# Antibody substitutions against 5-carboxymethyl-2-hydroxymuconate Delta-isomerase

Target sequence: MPVIITYGVPDDFSEEKLKKLLSNLCGAVQGELRIGVGEVSAFFPRDRIQEGLGEEIIIFVKGFFDKPERTEDIRSHIAKMLVEKTKAFFPKALVECFIEPFNPKQGFRSMPPQ

Starting antibody Fv: VH: EVQLVQSGAEVKKPGASVKVSCKASGYTFTDYWMYWVRQAPGQGLEWIGEIDPGNGYTNFNEKFKSRATLTVDTSTSTAYLELSSLRSEDTAVYYCARDVNDYYWGQGTLVTVSS VL: DIQMTQSPSSLSASVGDRVTITCKASQNVGNLLAWFQQKPGKAPKGLIYSASTLESGVPSRFSGSGSGTDFTLTISSLQPEDFATYYCQQDYDLTATFGQGTKVEIK

This is the structural model for those sequences.
Amino acid sequence: MPVIITYGVPDDFSEEKLKKLLSNLCGAVQGELRIGVGEVSAFFPRDRIQEGLGEEIIIFVKGFFDKPERTEDIRSHIAKMLVEKTKAFFPKALVECFIEPFNPKQGFRSMPPQ
Amino acid sequence: EVQLVQSGAEVKKPGASVKVSCKASGYTFTDYWMYWVRQAPGQGLEWIGEIDPGNGYTNFNEKFKSRATLTVDTSTSTAYLELSSLRSEDTAVYYCARDVNDYYWGQGTLVTVSS
Amino acid sequence: DIQMTQSPSSLSASVGDRVTITCKASQNVGNLLAWFQQKPGKAPKGLIYSASTLESGVPSRFSGSGSGTDFTLTISSLQPEDFATYYCQQDYDLTATFGQGTKVEIK
């Protein structure tokens, strides 16, 4: 299950705009991978301290299961899409996205609540 | 209560420009994207573009990109659409709309372009 | 640009009928699809967003389904106030596009 983690969003950014960005990022992954709404999670962690290249936003896609159809080209395309969608909300920021293939045999999930 | 109130009808000649205003109230203006959409008589809805009032960033339908300008005045909570080099096919009702989960639309502004 | 094609372009139905309108995208748009209702001389009104979520105050006789490229708006029991033109809209890329509309008329 892909998990989108986006660092660097300012604490005072509009919650309503953030909801739109959340929907756009999740929708892009769902659309490109042809997976359902409940099959993508996303988070915007708050930073206590950051250092870097000025205004910057960094996106990780974790738990991206390594499958034959999920080629390097597909990962690159998704990364570009997530950067472009994020750049629309932060036009002056440096935006990067990193996607690594994940071996599902190295993961585990608890049972859903009853 | 959320309201979007647009400026009044305009009559223009070909080659002129028009500027339609959209005054927002009942919500935090900079928290939401603003859409612009038009509808020619007897035709469907056509998306023109959108603006983020918080930072001025815009996205446009390629058809309008060279002629349309979207701006905001955050001190008056007002969005503007300016369309230049008007043609008769630009005759339409122009709408502003607040984007996201529950859409709110302005009442529309008729722009008539005739020689 | 992503093109949205609605079917049918118009239909006639009676009060109480089940009405189905379809919308096809030229490429995958996930679930980032909305439905709007417009009555003559009025601004459009939002009905459904994210393909299947009803907007506030929309009657439960309206429902949306689909994902990817094929989407459906259903009115389970047509009412007199439902005679209108219906539009789909995608919001998947940095531009948005509407379908050409479907006019629902009383028989």

The target is a bacterial enzyme, and the site is a largely helical surface with adjoining loops. The antibody's heavy chain meets target Ser14, Glu16, Lys17, Lys20, Phe89 and Pro91, forming salt bridges to both lysines. Its light chain lies across target Gly27, Ala28, Gly31, Glu32, Met81 and Lys85. Numbering is sequential along each chain and follows no antibody scheme.

All structures and outcomes here come from a structural model and are plausible predictions, untested by experiment. Each round alters the template, the best design so far, and is compared with it.

## Round 1: heavy-chain Asp31→Gln, Tyr57→Leu and Val100→Asn

Asp31 in CDR-H1 hydrogen-bonds to target Ser14, Tyr57 in CDR-H2 rests on target Pro91, and Val100 in CDR-H3 lies against target Lys20. The variant ranks lower, so the starting design remains the template. No reliable binding mode emerges, and with all three heavy-chain loops altered, the cause cannot be located.

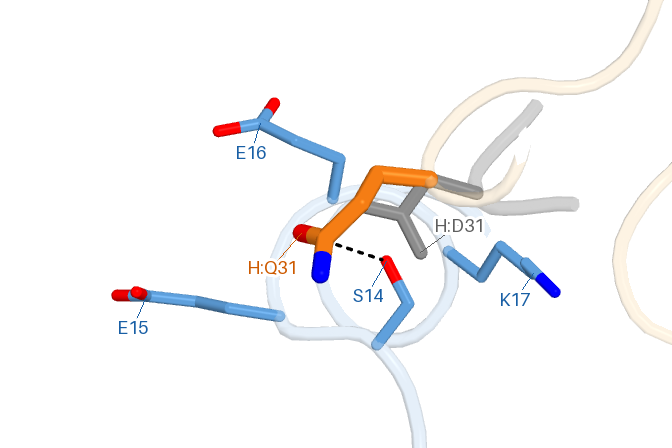
Heavy-chain Asp31→Gln near target Ser14, Glu16 and Lys17, with the old side chain gray, the new one orange and target residues blue. Throughout, dashed lines are the polar contacts of just the one model drawn; the text counts only contacts that most of the models share.

## Round 2: heavy-chain Trp33→Phe, Tyr35→Ile and Tyr57→Asn

In CDR-H1, Trp33 sits against target Lys20 and Phe89, while Tyr35 only grazes Lys20. Tyr57 covers target Pro91. The substitutions are predicted to strengthen binding, and all three enter the template.

Phe33 keeps the tryptophan's partners and adds target Lys17, while Ile35 makes no lasting contact. Asn57 stays on Pro91 and hydrogen-bonds to the backbone of target Ala88, which light-chain Leu94 now touches too. A compact ring may fit better among the lysines' hydrocarbon stems, and the amide suits an exposed backbone, but their contributions cannot be separated.

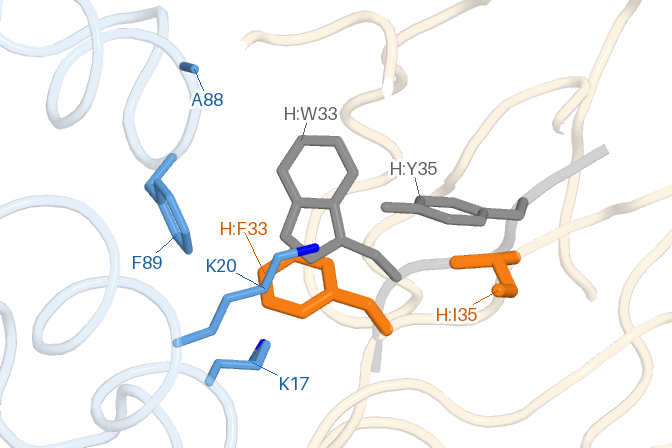
Heavy-chain Trp33→Phe and Tyr35→Ile with target Lys17, Lys20, Ala88 and Phe89.

## Round 3: heavy-chain Phe33→Asp, light-chain Asn31→Tyr and Asp93→Tyr

Phe33 contacts target Lys17, Lys20 and Phe89. Asn31 in CDR-L1 leans on target Val37, and Asp93 in CDR-L3 brushes target Lys85. The predicted effect is negative, and the model cannot place the antibody with confidence. Although the nearby lysines might seem to invite an aspartate, it removes the ring's nonpolar surface. Either new tyrosine could also be responsible.

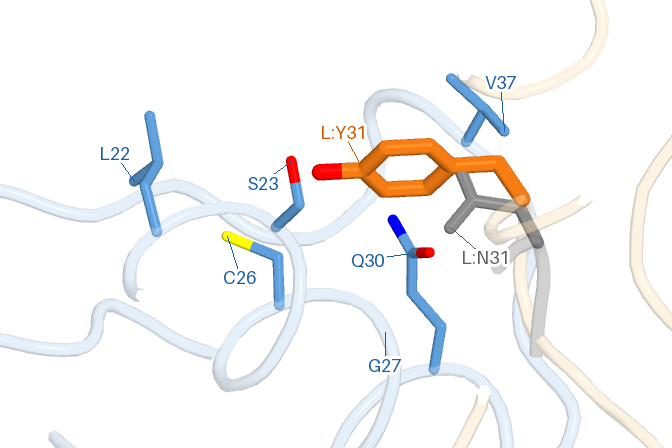
Light-chain Asn31→Tyr near target Ser23, Gly27, Gln30 and Val37.

## Round 4: light-chain Thr53→Ser and Asp93→Ser

Thr53 in CDR-L2 has no stable target partner, and Asp93 is at the fringe of target Lys85. The ranking is essentially unchanged, and the template stays. Each serine is as peripheral as its predecessor. Heavy-chain Val100 loses contact with target Lys20, and light-chain Leu94 with target Ala88, at no evident net cost.

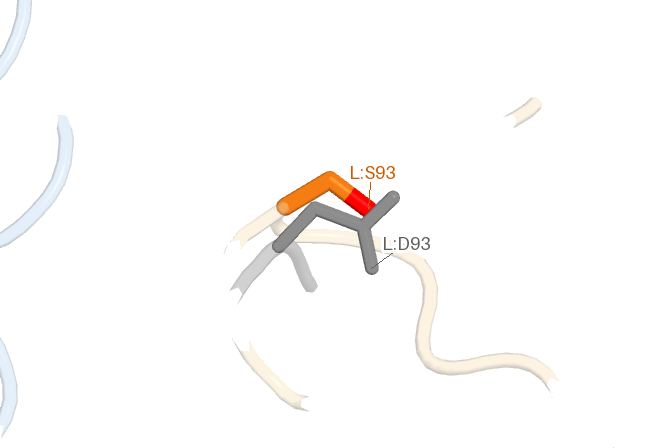
Light-chain Asp93→Ser, with no target residue near enough to draw.

## Round 5: heavy-chain Tyr32→Arg and Phe33→Tyr, light-chain Ser50→Arg

Tyr32 in CDR-H1 lies on target Glu16, next to Phe33 and its contacts with target Lys17, Lys20 and Phe89. Ser50 in CDR-L2 skims target Ser23. This combination ranks much lower and yields no dependable complex. Arginine could in principle pair with Glu16, but extra positive charge may suit this lysine-rich site poorly. The hydroxyl added at position 33 is another possible cause.

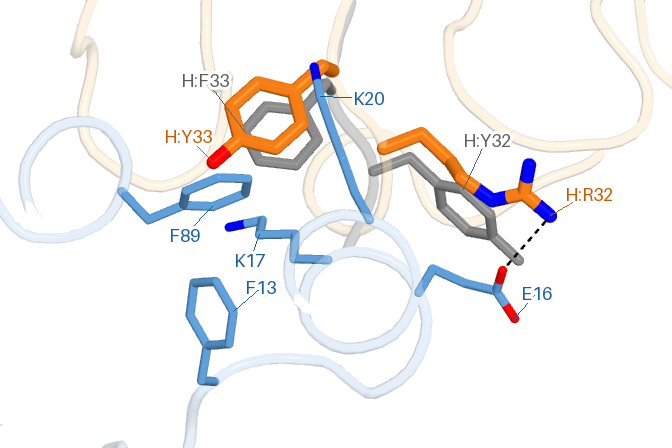
Heavy-chain Phe33→Tyr and Tyr32→Arg with target Glu16, Lys17, Lys20 and Phe89.

## Round 6: heavy-chain Thr30→Asp and Asp31→Arg, light-chain Leu32→Tyr

In CDR-H1, the backbones of Thr30 and Asp31 hydrogen-bond to target Lys17 and Ser14, respectively. Leu32 in CDR-L1 presses against target Ser23, Asn24 and Gly27. The substitutions are predicted to weaken binding greatly, and the antibody's placement becomes uncertain. The charge reversal at heavy-chain position 31 and the larger side chain facing the target helix are both plausible causes.

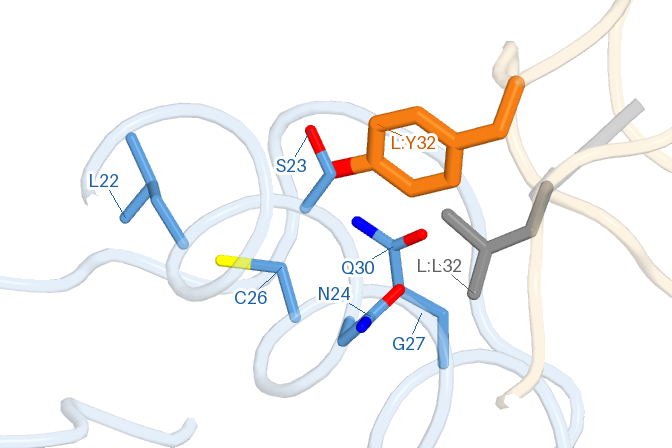
Light-chain Leu32→Tyr beside target Ser23, Asn24 and Gly27.

## Round 7: heavy-chain Tyr32→Asn and Asn57→Asp, light-chain Gly30→Val

Tyr32 contacts target Glu16, and Asn57 engages target Pro91 and the Ala88 backbone. Gly30 in CDR-L1 lightly touches target Gly27 and Gly31. The predicted effect is strongly negative, with no trustworthy structure to inspect. Each substitution carries a possible cost: Asn32 lacks the ring, Asp57 cannot donate a side-chain hydrogen bond, and Val30 adds bulk close to the helix.

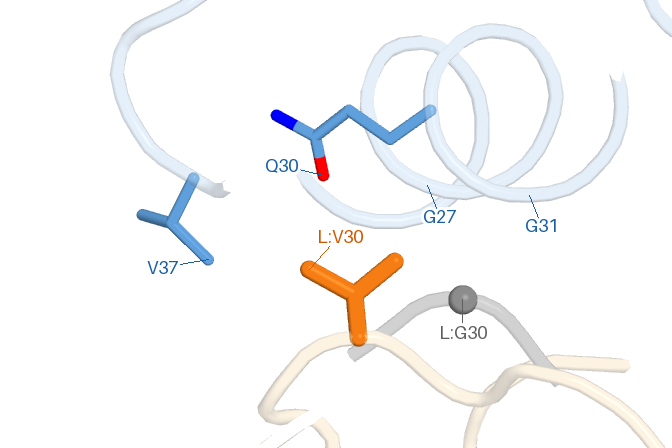
Light-chain Gly30→Val near target Gly27, Gln30, Gly31 and Val37.

## Round 8: light-chain Thr53→Ser and Ala96→Pro

Neither Thr53 nor Ala96, in CDR-L3, is in steady contact with the target. The variant ranks much higher and becomes the template.

The new residues also stay off the target, but contacts shift elsewhere. Heavy-chain Asn59 hydrogen-bonds to the target Ala88 backbone, heavy-chain Asp99 settles against target Lys20, and light-chain Tyr92 against target Gly31. Light-chain Leu94 leaves Ala88. Proline restricts the backbone and may hold CDR-L3 in a favorable shape. It is the likelier cause, since Thr53→Ser also appeared in the neutral round 4, but it is not tested alone.

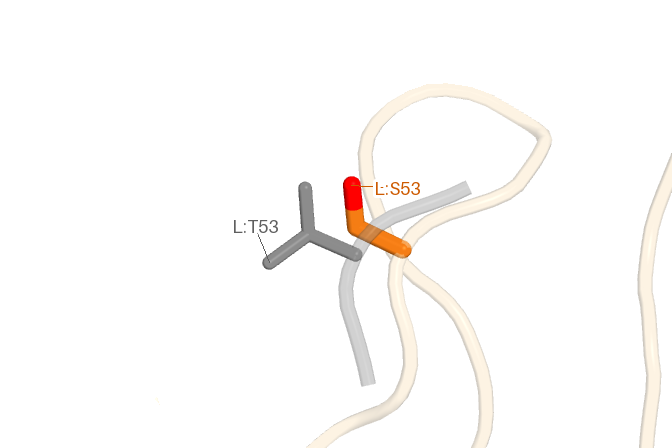
Light-chain Thr53→Ser, with no target residue within drawing range.

## Round 9: heavy-chain Asp31→Asn, light-chain Tyr92→Val

Asp31 sits on target Ser14. Tyr92 in CDR-L3 packs against target Ala28, Gly31 and Met81, and hydrogen-bonds to target Glu32 and the backbones of Ala28 and Glu32. Its own backbone bonds to target Lys85. The pair is predicted to weaken binding sharply.

Asn31 preserves the Ser14 contacts, whereas Val92 keeps only the backbone bond, and light-chain Leu94 loses contact with Lys85. Valine is probably too short to replace the tyrosine, though removing the aspartate's charge may also matter.

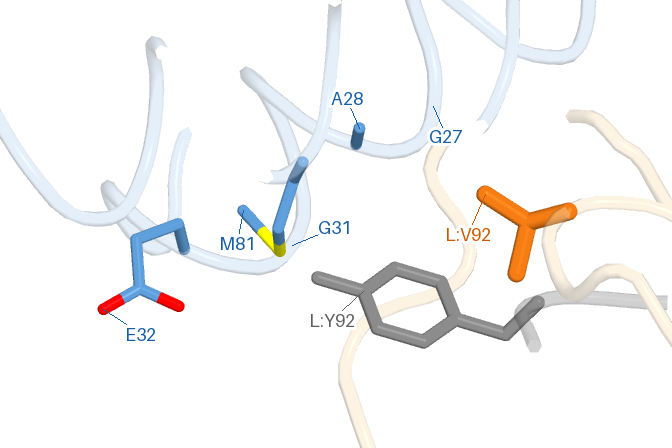
Light-chain Tyr92→Val with target Ala28, Gly31, Glu32 and Met81.

## Round 10: heavy-chain Phe33→Tyr

This substitution adds a hydroxyl to the ring lying against target Lys17, Lys20 and Phe89. The design ranks far lower. Tyr33 has the same partners, so the contacts do not explain the drop. The hydroxyl may be crowded, or shielded from water without a hydrogen-bond partner. This substitution could also account for much of round 5's result.

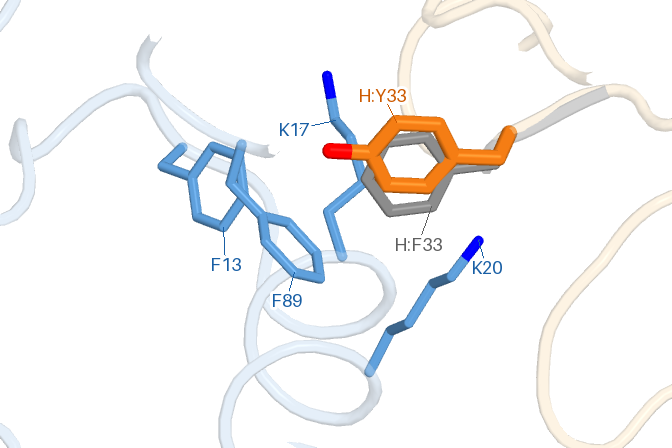
Heavy-chain Phe33→Tyr among target Phe13, Lys17, Lys20 and Phe89.

## Round 11: light-chain Leu32→Gly

Leu32 now rests on target Gly27, and the substitution removes its side chain. The predicted effect is positive, and Gly32 joins the template. Glycine makes no persistent target contact, so no new interaction explains the gain. It may relieve crowding against the helix or let CDR-L1 relax, which would fit the lower rank of round 6's variant with tyrosine here.

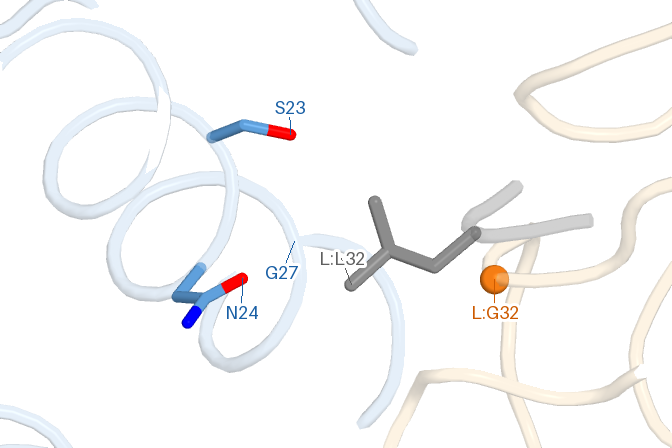
Light-chain Leu32→Gly opposite target Ser23, Asn24 and Gly27.

## Round 12: heavy-chain Asp31→Leu, light-chain Tyr92→Met

Asp31 contacts target Ser14, while Tyr92 spans target Ala28, Gly31, Glu32, Met81 and Lys85. Predicted binding weakens considerably, and the model finds no convincing arrangement. Both substitutions put nonpolar side chains at polar contacts. Methionine has length but cannot reproduce the hydroxyl's hydrogen bonds, although its share of the loss is unknown.

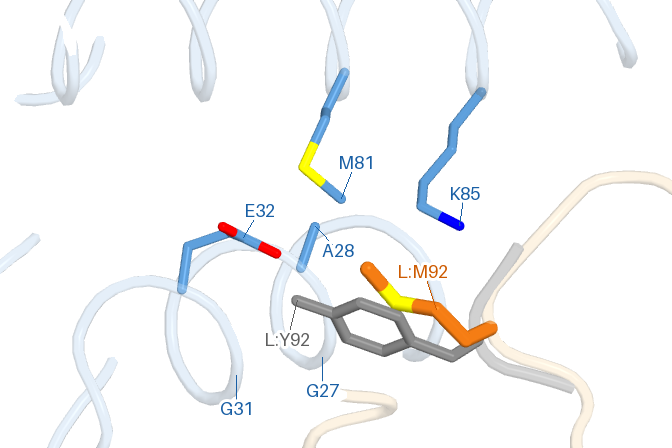
Light-chain Tyr92→Met, superimposed on the template's pose, with target Ala28, Gly31, Glu32, Met81 and Lys85.

## Round 13: heavy-chain Asn57→Ile, light-chain Asn31→Tyr and Tyr92→Thr

Asn57 bonds to the target Ala88 backbone beside Pro91, and Asn31 just reaches target Ile35 and Val37. Tyr92 holds its network around target Glu32. The variant ranks well below the template.

Ile57 keeps Pro91 but loses the hydrogen bond, and Thr92 retains only its backbone link to target Lys85. Tyr31 packs against target Gln30 and Val37, while heavy-chain Phe33 gains target Phe13 and light-chain Asn28 packs against target Gly31. The added packing apparently cannot offset the lost interactions.

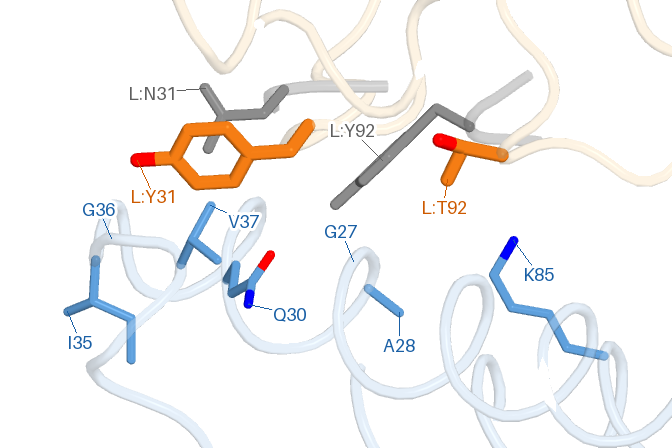
Light-chain Tyr92→Thr and Asn31→Tyr with target Ala28, Gln30, Val37 and Lys85.

## Round 14: heavy-chain Phe33→Met and Asn59→His

Phe33 lies against target Lys17, Lys20 and Phe89, and Asn59 in CDR-H2 bonds to the target Ala88 backbone. The predicted effect is large and negative. Met33 touches only Lys17, and His59 has no regular partner. Light-chain Tyr92 also loses its contact with target Gly31 and its bonds to the Ala28 and Glu32 backbones, suggesting that one or both substitutions shift the antibody's seating.

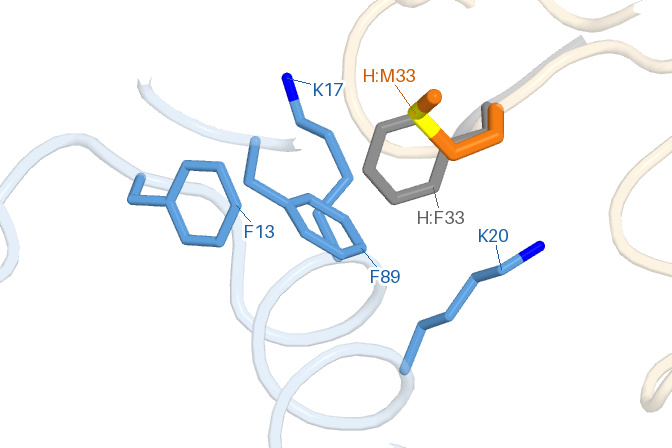
Heavy-chain Phe33→Met with target Phe13, Lys17, Lys20 and Phe89.

## Round 15: light-chain Tyr92→Phe

Tyr92 packs against target Ala28, Gly31 and Met81 and hydrogen-bonds around Glu32. Removing just its hydroxyl is predicted to weaken binding substantially.

Phe92 keeps the backbone bond to target Lys85 but loses the other hydrogen bonds, packing instead against target Asn24, Gly27, Ala28 and Lys85. Light-chain Asn28 trades its hydrogen bond to target Gly31 for packing, light-chain Asn31 bonds to target Ser23, and light-chain Leu94 leaves Lys85. The hydroxyl probably fixes the ring in place, a role that valine, methionine and threonine also appear unable to fill.

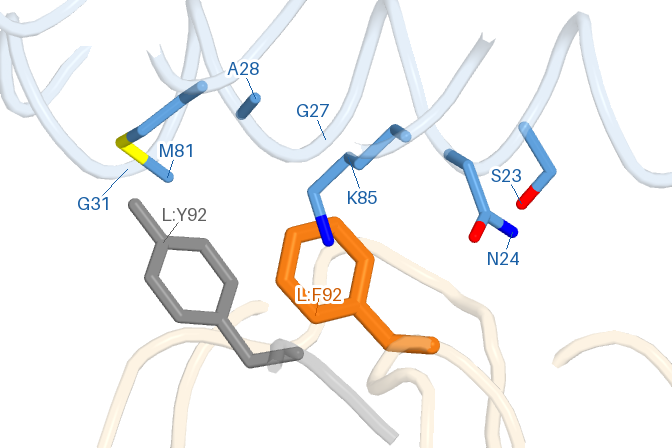
Light-chain Tyr92→Phe with target Asn24, Gly27, Ala28, Met81 and Lys85.

## Round 16: heavy-chain Asp52→Glu

Asp52 in CDR-H2 lies against target Lys17 and forms a salt bridge with it. Glutamate keeps the charge and adds a methylene. The variant ranks much lower, and its position on the target is unresolved. The salt bridge probably depends on the shorter side chain's geometry.

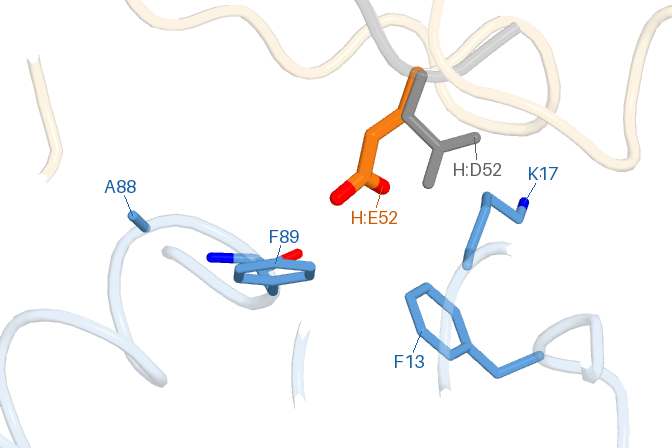
Heavy-chain Asp52→Glu, superimposed on the template's pose, near target Phe13, Lys17, Ala88 and Phe89.

## Round 17: heavy-chain Asp31→Gly

Asp31 packs against target Ser14 and bonds to it through its own backbone. The predicted effect is strongly negative. Gly31 keeps the bond but loses the packing, and may loosen the loop. Aspartate's charge, close to target Lys17, could also matter, since even the variant with similarly sized asparagine ranks lower, albeit with a second substitution.

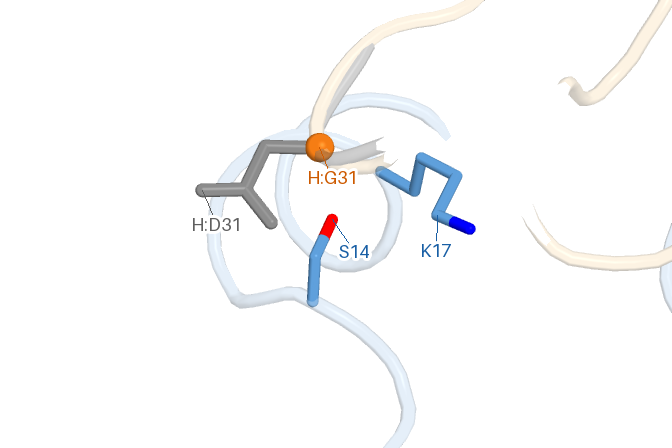
Heavy-chain Asp31→Gly beside target Ser14 and Lys17.

## The final design and what the predictions favor

The best design is the template from round 11. It carries heavy-chain Trp33→Phe, Tyr35→Ile and Tyr57→Asn, and light-chain Leu32→Gly, Thr53→Ser and Ala96→Pro. It ranks far above the start, with a confidently modelled interface.

Final antibody Fv: VH: EVQLVQSGAEVKKPGASVKVSCKASGYTFTDYFMIWVRQAPGQGLEWIGEIDPGNGNTNFNEKFKSRATLTVDTSTSTAYLELSSLRSEDTAVYYCARDVNDYYWGQGTLVTVSS VL: DIQMTQSPSSLSASVGDRVTITCKASQNVGNGLAWFQQKPGKAPKGLIYSASSLESGVPSRFSGSGSGTDFTLTISSLQPEDFATYYCQQDYDLTPTFGQGTKVEIK

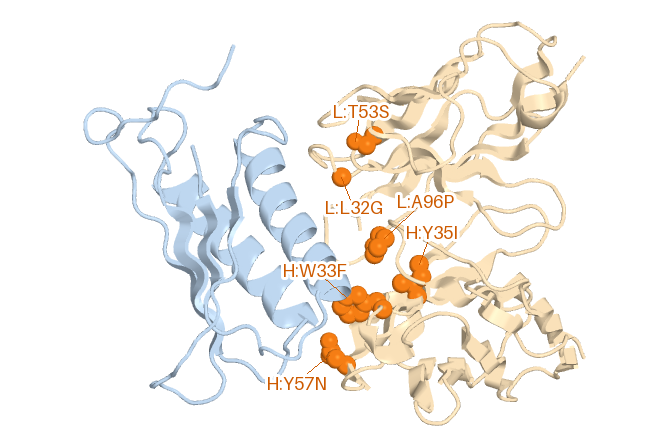
The whole final complex, with the target pale blue, the antibody pale orange and side chains that differ from the start as orange spheres.

On the heavy chain, the predictions favor a plain phenyl ring at position 33 against target Lys17, Lys20 and Phe89, with short acidic side chains nearby: Asp31 at Ser14, Asp52 at Lys17 and Asp99 at Lys20. Asn57 and Asn59 offer amides to the target Ala88 backbone, and Tyr32 covers target Glu16, though these positions are only varied in combinations.

On the light chain, they favor tyrosine at position 92, with both its ring and its hydroxyl, reaching target Ala28, Gly31, Glu32 and Met81. Asn28 and Leu94 support it at target Gly31 and Lys85. Glycine is preferred at position 32, and probably proline at 96, although neither steadily touches the target.

The clearest things to avoid are adding a hydroxyl to heavy-chain Phe33, removing the one on light-chain Tyr92, lengthening heavy-chain Asp52 and stripping the side chain from heavy-chain Asp31. On weaker evidence, the predictions also disfavor added positive charge near the target's lysines and extra bulk in CDR-L1.